Student: The target is a bacterial MaoC family dehydratase, with this sequence: MTIREHAVKKAFLEDLAPGQVFTSDARAVLDAGAIKRFAGEFDPQPFHLDEASARPTFFKKLVASGWHTTAVTMQLVVKTLPLSHGVIGSGVDELRWPRPVKPGDTLRLHCEVIEVTPSKLDPSRGTVRVRMMTLNQHDQPVQTMVANLIAFRRPKEAT

The starting minibinder is: DEDDEEQERLLQELAQADEEEALAIGREIFRRNFGYDPSASEEAEEWFERMYRIIVRERRARQ

Folding the sequences together gives this model.
């Protein structure tokens, strides 16, 4: 007995408007092992690699790399925004990490469409600006950004 | 930890406060989380409003 996954309606450019909100149903949990593995490959700083090495640092404890938080946020974005052609980003503005992610933190995503701009050069698509806030279990922001995304119009009917 | 406990205390108070006091508590939460006052710029006020709406909706729904 399986719930149909096709119940979620895909969103095309025409379906998007300023003020629309999308919130994640999924949560992401970053454990210490995941934090150390990401850091070992991508951001090998003492406060991301090992609890003891972190103790004398600014953070005083093991915390996730900001880039790891961004990668996990992208995982949540993919599961949250029902864009017809996937989440295709042209850039982000104002990326901030107001608070580090600690081992065991549970993250969720809040997205708000703030601007929809059809392309004048290519009528099949447009740019969508989305304000994104990633929050931990205490509703503390661990990341904020404005994502610039590409959305597409529906395919035309045959003729 | 003590910072997380203070956050939860402020959120509890916010959820039960009237509108004027909830806004004051919300501004304190914003300062603690972002490190600057909502009045610092128009951009800061916009992020404050979004954080505030998210928090109020979430925490009052739990009541």
């Amino acid at each position: 007995m399986t719930i149909r996954e096709h119940a979620v309606k895909k969103a095309f450019l025409e379906d998007l408007a300023p003020g629309q909100v999308f919130t994640s149903d999924a949560r992401a949990v970053l454990d210490a092992g995941a934090i150390k593995r990401f850091a070992g490959e991508f951001d090998p700083q003492p406060f991301h690699l090992d609890e003891a090495s972190a103790r004398p640092t600014f953070f005083k404890k093991l915390v996730a790399s900001g880039w790891h938080t961004t990668a996990v946020t992208m995982q949540l974005v993919v599961k949250t925004l029902p864009l017809s052609h996937g989440v295709i980003g042209s850039g982000v503005d104002e990326l901030r990490w107001p608070r580090p992610v600690k081992p065991g933190d549970t993250l969720r995503l809040h997205c708000e469409v703030i601007e929809v701009t059809p392309s004048k050069l290519d009528p099949s698509r447009g740019t969508v600006r989305v304000r994104m806030m990633t929050l931990n279990q205490h509703d503390q922001p661990v990341q904020t950004m404005v994502a610039n995304l590409i959305a597409f119009r529906r395919p035309k009917e045959a003729t | 930890d003590e910072d997380d406990e203070e956050q939860e205390r402020l959120l509890q108070e916010l959820a039960q406060a009237d509108e004027e006091e909830a806004l004051a508590i919300g501004r304190e939460i914003f300062r603690r989380n972002f490190g600057y006052d909502p009045s610092a710029s128009e951009e800061a006020e916009e992020w404050f409003e979004r954080m505030y709406r998210i928090i109020v909706r979430e925490r009052r729904a739990r009541q």

Tutor: All structures and outcomes here are predictions from evaluating modelled interfaces, not measurements.

Student: What does E28K+F30W+E46R do in the first trial?

Tutor: Binder E28 and F30 have no lasting hold on the target, while E46 forms a salt bridge with target R131. The design ranks worse, so the start remains the running best. None of the new side chains engages the target, and binder W47 loses target T144 and M145. The broken bridge may matter, but the edits cannot be separated.

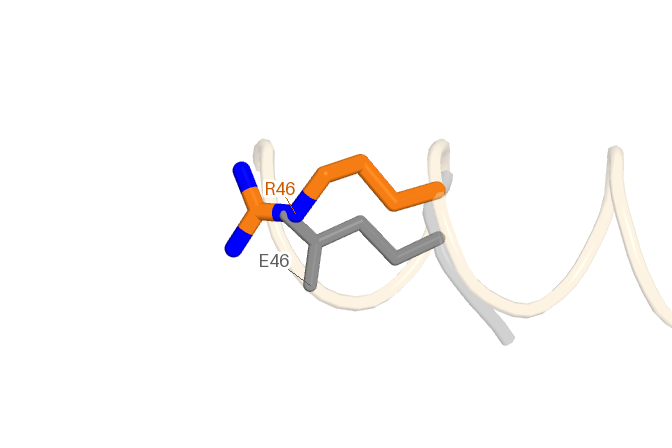
E46R with the old binder overlaid on the new pose, in the close-up colours of gray for old side chains, orange for new and blue for target residues, though none is near enough to draw here. In every panel, a dashed line is a polar contact in that particular model; the text follows the consensus of the predictions, so the two can differ.

Student: And E6I+E46A+R50F?

Tutor: Binder E6 makes no regular contact. E46 pairs with target R131, and R50 bridges to target E112 but lies near the like-charged R131. Predicted binding is much stronger, and this becomes the running best. F50 spreads over target strand residues H110, C111, E112, R131 and M133, while A46 only grazes R131 and I6 stays clear. Despite its charges, this patch offers nonpolar surface that plausibly suits a flat ring, though no edit is isolated.

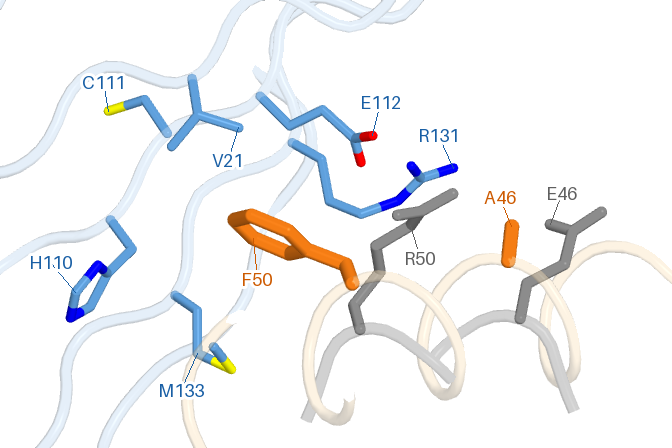
R50F and E46A beside target V21, H110, C111, E112, R131 and M133.

Student: What about Q7N+A46R+W47E?

Tutor: Binder Q7 hydrogen-bonds to the backbone of target H138 and D139, A46 skims R131, and W47 lies against R131, M132, T144 and M145. This ranks worse. N7 loses those hydrogen bonds, R46 approaches the positive R131, and E47 bridges to target R96 but sits near the negative E94. A new charge pair probably cannot replace the broad tryptophan surface and backbone bonds.

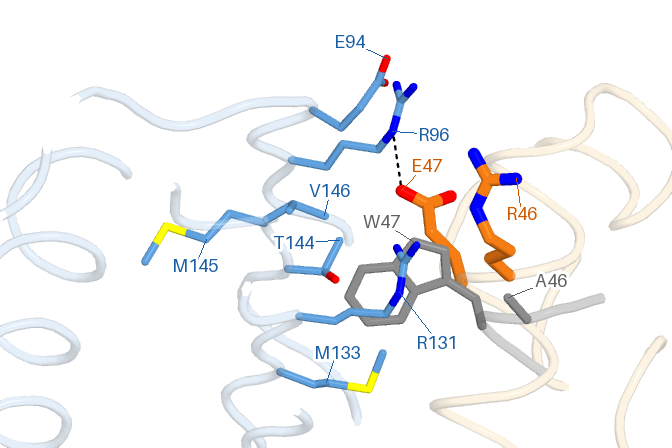
W47E and A46R with target E94, R96, R131, M133, T144, M145 and V146.

Student: How does D3G fare alone?

Tutor: Binder D3, early in helix 1, only brushes target R99 and Q140. Predicted binding is essentially unchanged, and the running best stays. G3 still skims Q140, and binder D4 picks up a salt bridge with R99, perhaps compensating.

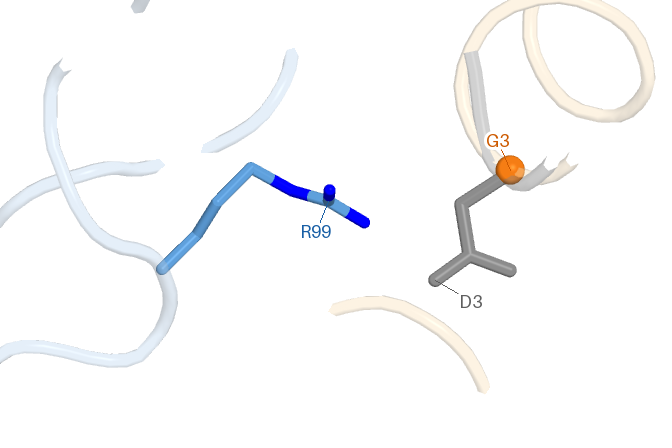
D3G near target R99.

Student: What happens with N33M?

Tutor: Binder N33, in helix 2, rests against target loop residues Q140 and P141. The design ranks far worse. M33 touches those same residues, so its own contacts don't explain the drop. Binder D4 loses its packing with target H138 and Q7 its backbone bond there, hinting that the longer side chain disturbs how helix 1 sits.

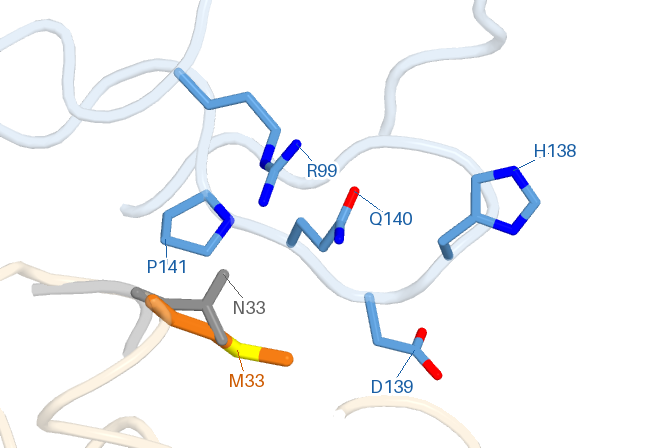
N33M with target R99, H138, D139, Q140 and P141.

Student: And Q7F+L11E+A46E?

Tutor: Binder Q7 bonds to the backbone of target H138 and D139, L11 leans on D139, and A46 grazes R131. Predicted binding is much weaker. F7 lies against target R99 instead, E11 finds no partner, and binder E8 loses its hydrogen bond to H138. E46 regains the R131 bridge, which apparently cannot offset a looser hold on the loop. Phenylalanine has no side-chain hydrogen-bond donor, and glutamate may be repelled by D139.

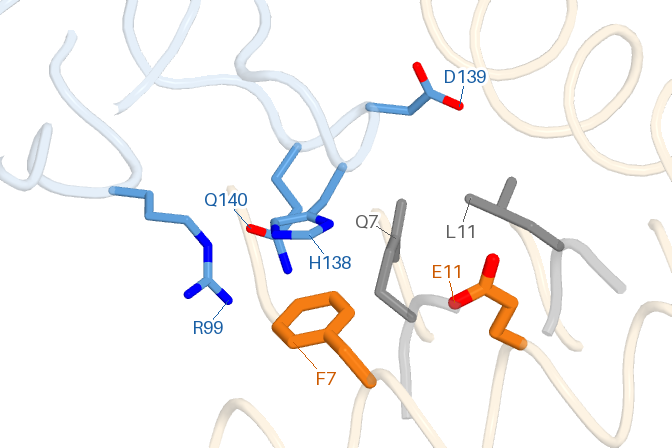
Q7F and L11E with target R99, H138, D139 and Q140.

Student: What does M51Y do?

Tutor: Binder M51, in helix 3, makes only glancing contact with target M133. The design ranks better and becomes the running best. Y51 settles against target M133 and L135 and hydrogen-bonds to the backbone of D139. Tyrosine seems suited to this junction, with a ring for the hydrophobic strand residues and a hydroxyl for the loop.

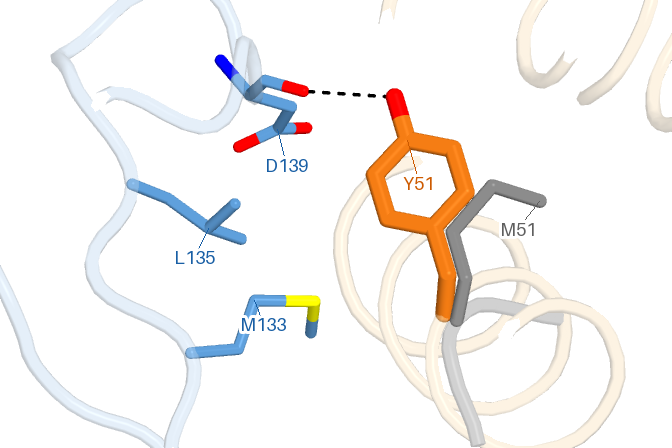
M51Y with target M133, L135 and D139.

Student: Next is N33D+F50W+I55E. How does it rank?

Tutor: Binder N33 touches target P141, F50 covers the strand patch from V21 and H110 to M133, and I55 meets D139. It ranks far worse, and the modelled complex is too uncertain to read contacts from. Tryptophan might be too bulky, or the added acids might repel D139, but both are guesses.

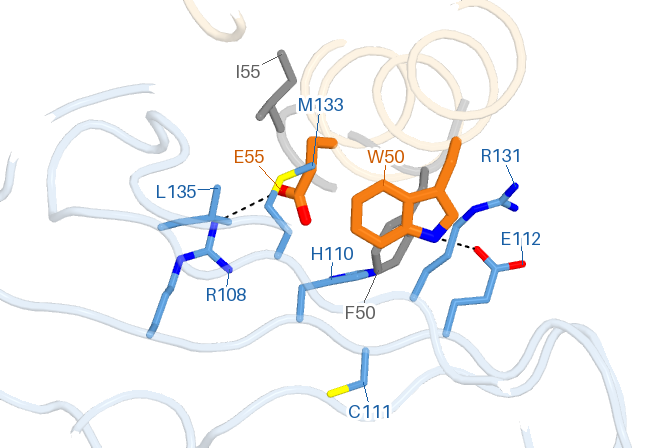
F50W and I55E with target R108, H110, C111, E112, R131, M133 and L135.

Student: What about F34W+F50H+R59A?

Tutor: Binder F34 sits against target M133 and P141, F50 covers the strand patch, and R59 pairs with target D139. Predicted binding is far weaker. W34 keeps the same partners, and binder R62 takes over the bridge that A59 cannot make. H50 hydrogen-bonds to target E112 but loses V21, H110 and C111, making the smaller, more polar ring a likely contributor.

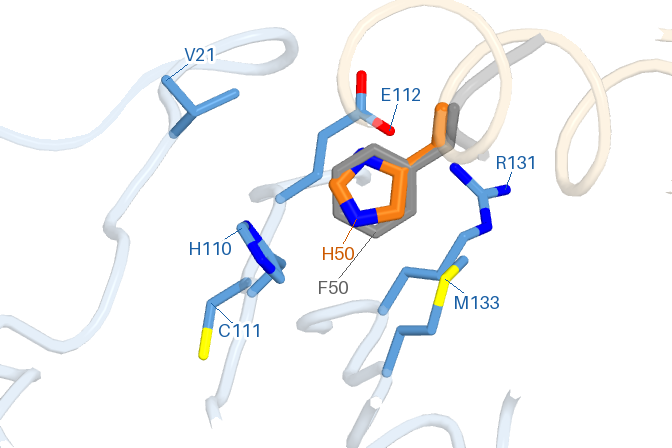
F50H with target V21, H110, C111, E112, R131 and M133.

Student: And D3P+F34W+F50V?

Tutor: In the running best, binder D3 bridges to target R99, F34 meets M133 and P141, and F50 lies across the strands. This ranks worse. P3 gives up the bridge, W34 keeps its neighbours, and V50 only skims target H110, E112, R131 and M133. Being hydrophobic may not suffice at 50 without reach, though the other edits could share the cost.

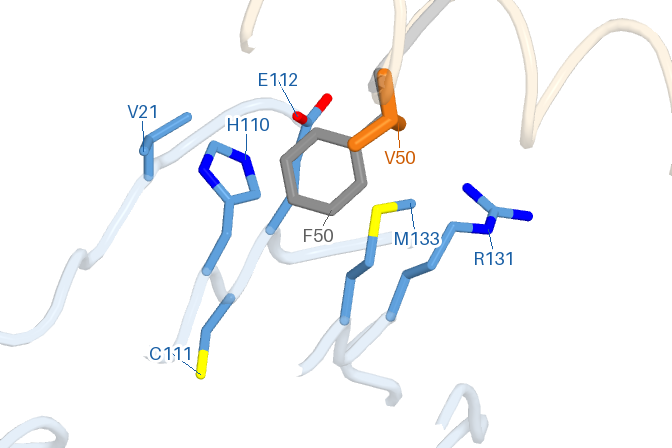
F50V with target V21, H110, C111, E112, R131 and M133.

Student: Does E58I change anything?

Tutor: Binder E58, late in helix 3, lightly touches target R108 and H110. The ranking holds about level, and the edit is not kept. I58 touches them just as lightly, suggesting that this position is peripheral.

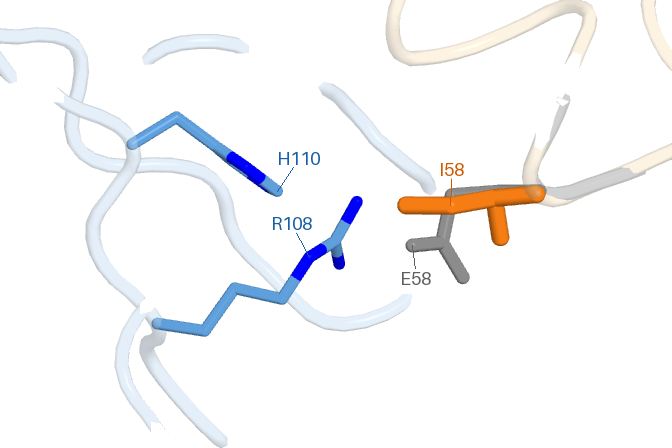
E58I near target R108 and H110.

Student: How about Q7N+A46R+F50R?

Tutor: Binder Q7 bonds to the backbone of target H138 and D139, A46 grazes R131, and F50 covers the strand patch. Predicted binding is weaker. N7 keeps the H138 bond but not the D139 one, and R46 hardly engages. R50 bridges to target E112 but loses V21, H110, C111 and M133, and binder R53 loses its own E112 bridge. Narrower coverage and the shorter side chain at 7 could both contribute.

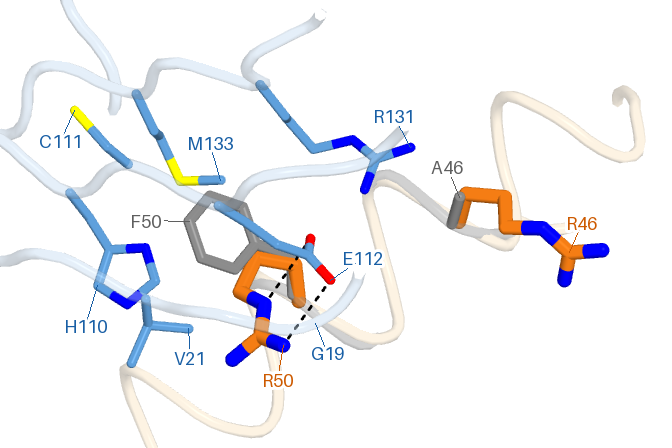
F50R and A46R with target G19, V21, H110, C111, E112, R131 and M133.

Student: What comes of Q12D+E45R+A46R?

Tutor: Binder Q12 and E45 have no persistent target partner, and A46 just brushes target R131. The design ranks about the same and is not adopted. D12 and R45 stay off the target, and R46 only skims R131. That suggests A46R was not the main cost in the earlier combinations.

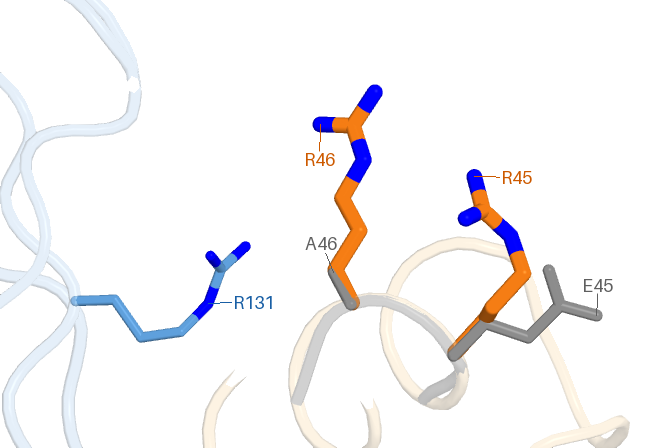
A46R and E45R near target R131.

Student: And A46G?

Tutor: Binder A46 has just that faint contact with target R131. Predicted binding hardly moves, so alanine stays. G46 grazes R131 too, and although binder E43 loses its bridge to R131, neither that pair nor the methyl group appears essential.

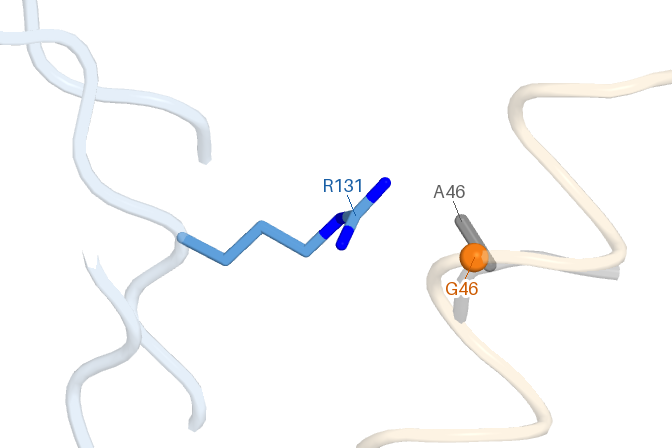
A46G near target R131.

Student: What does Q7N+L11A+A46E give?

Tutor: Binder Q7 holds the backbone of target H138 and D139, L11 brushes those residues, and A46 skims R131. It ranks far worse. N7 retains only a faint touch on target Q140, A11 is out of contact, and binder D1 and D4 lose their bridges to target K102. E46 again pairs with R131, and again that seems unable to make up for a loosened helix 1.

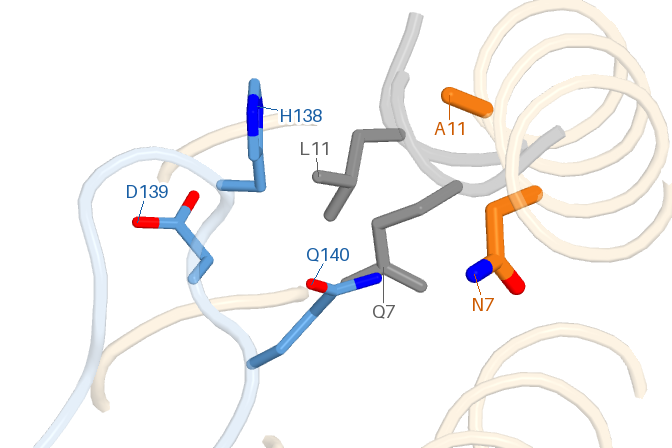
Q7N and L11A with target H138, D139 and Q140.

Student: What about F34Y?

Tutor: Binder F34, in helix 2, nestles against target M133 and P141. Predicted binding is weaker. Y34 keeps P141 but trades M133 for T144. The added hydroxyl gains no hydrogen bond to the target and may shift the ring away from the hydrophobic methionine.

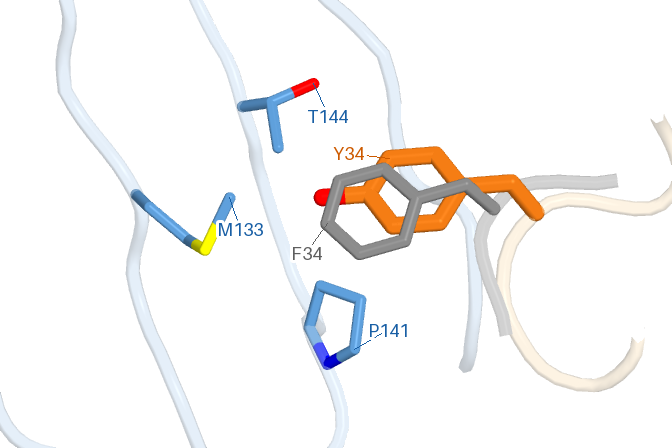
F34Y with target M133, P141 and T144.

Student: And E58D?

Tutor: Binder E58 sits in loose contact with target R108 and H110. The rank is practically unchanged, and the running best stands. D58 does form a salt bridge with R108, but a charge pair at the edge, probably exposed to water, seems to add little.

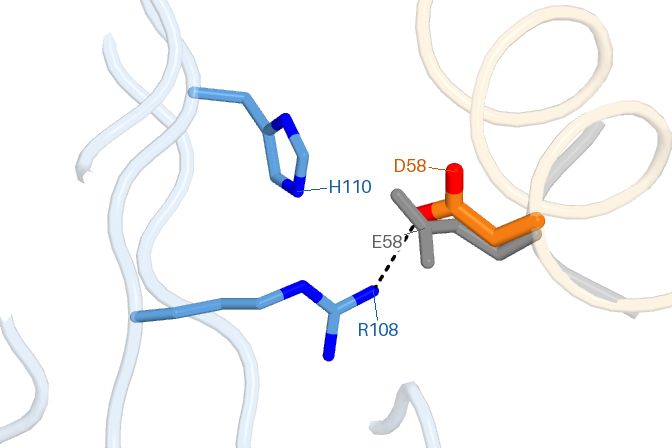
E58D near target R108 and H110.

Student: How does Y51N fare?

Tutor: Binder Y51 lies against target M133 and L135 and bonds to the D139 backbone. Predicted binding is much weaker. N51 retains only M133. Asparagine can hydrogen-bond, but it is probably too short to reach the loop and too polar to stand in for the ring.

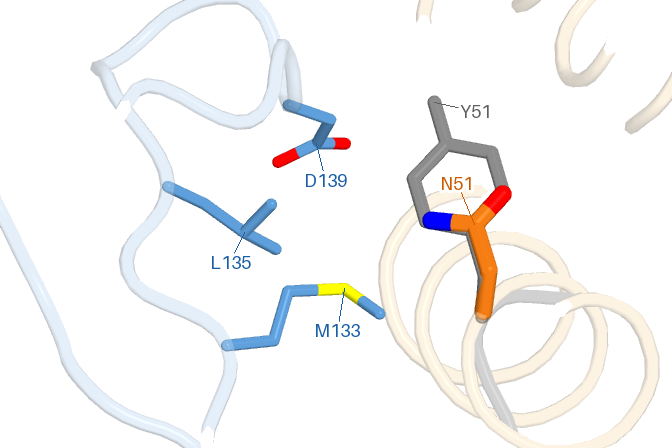
Y51N with target M133, L135 and D139.

Student: What happens with D4F?

Tutor: Binder D4 bridges to target K102, hydrogen-bonds to H138 and Q140, and rests against H138. The design ranks worse. F4 still touches H138 but makes none of those polar bonds, while binder D1 loses K102 and Q7 its D139 bond. This site appears to favor a small acid over a ring.

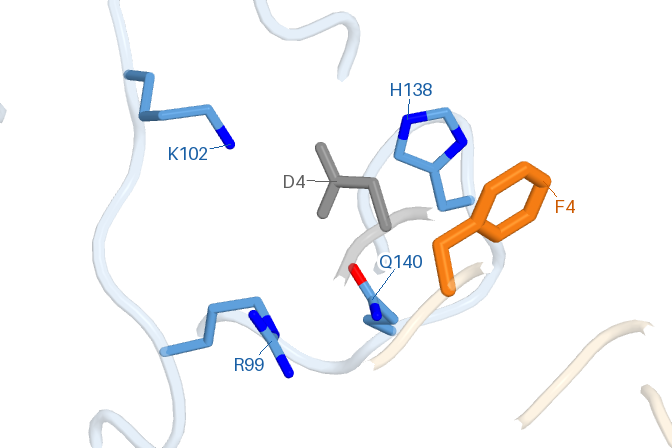
D4F with target R99, K102, H138 and Q140.

Student: Which design is best overall?

Tutor: The one carrying E6I+E46A+R50F and M51Y, which ranks far better than the start and has a confidently predicted interface. Its sequence is: DEDDEIQERLLQELAQADEEEALAIGREIFRRNFGYDPSASEEAEAWFEFYYRIIVRERRARQ

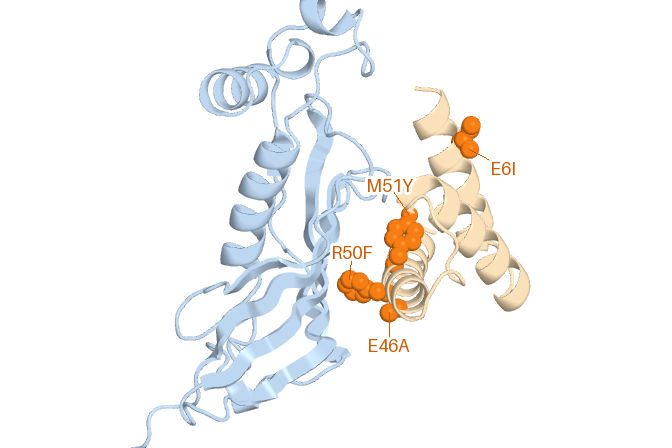
The whole final complex, with the target pale blue, the binder pale orange and side chains that differ from the start as orange spheres.

Student: So what does this target want from a binder?

Tutor: The predictions favor aromatic side chains against its strands. Binder F50 covers target V21, H110 to E112, R131 and M133; W47 lies over R131 to M133, T144 and M145; and F34 meets M133 and P141. Y51 links M133 and L135 to the D139 backbone. Single edits support tyrosine at 51 and phenylalanine at 34, while the evidence for F50 and W47 comes from combinations.

At the target's loops, they favor polar partners: an acid at binder 4 for K102 and H138, and glutamine at 7 for the H138 and D139 backbone, though 7 is never edited alone. Asparagine at 33 does far better than methionine.

Binder positions 3, 46 and 58 look tolerant. The predictions argue against shrinking the rings, adding a hydroxyl at 34, or giving up the loop's hydrogen bonds, and a new salt bridge is not expected to repay lost packing.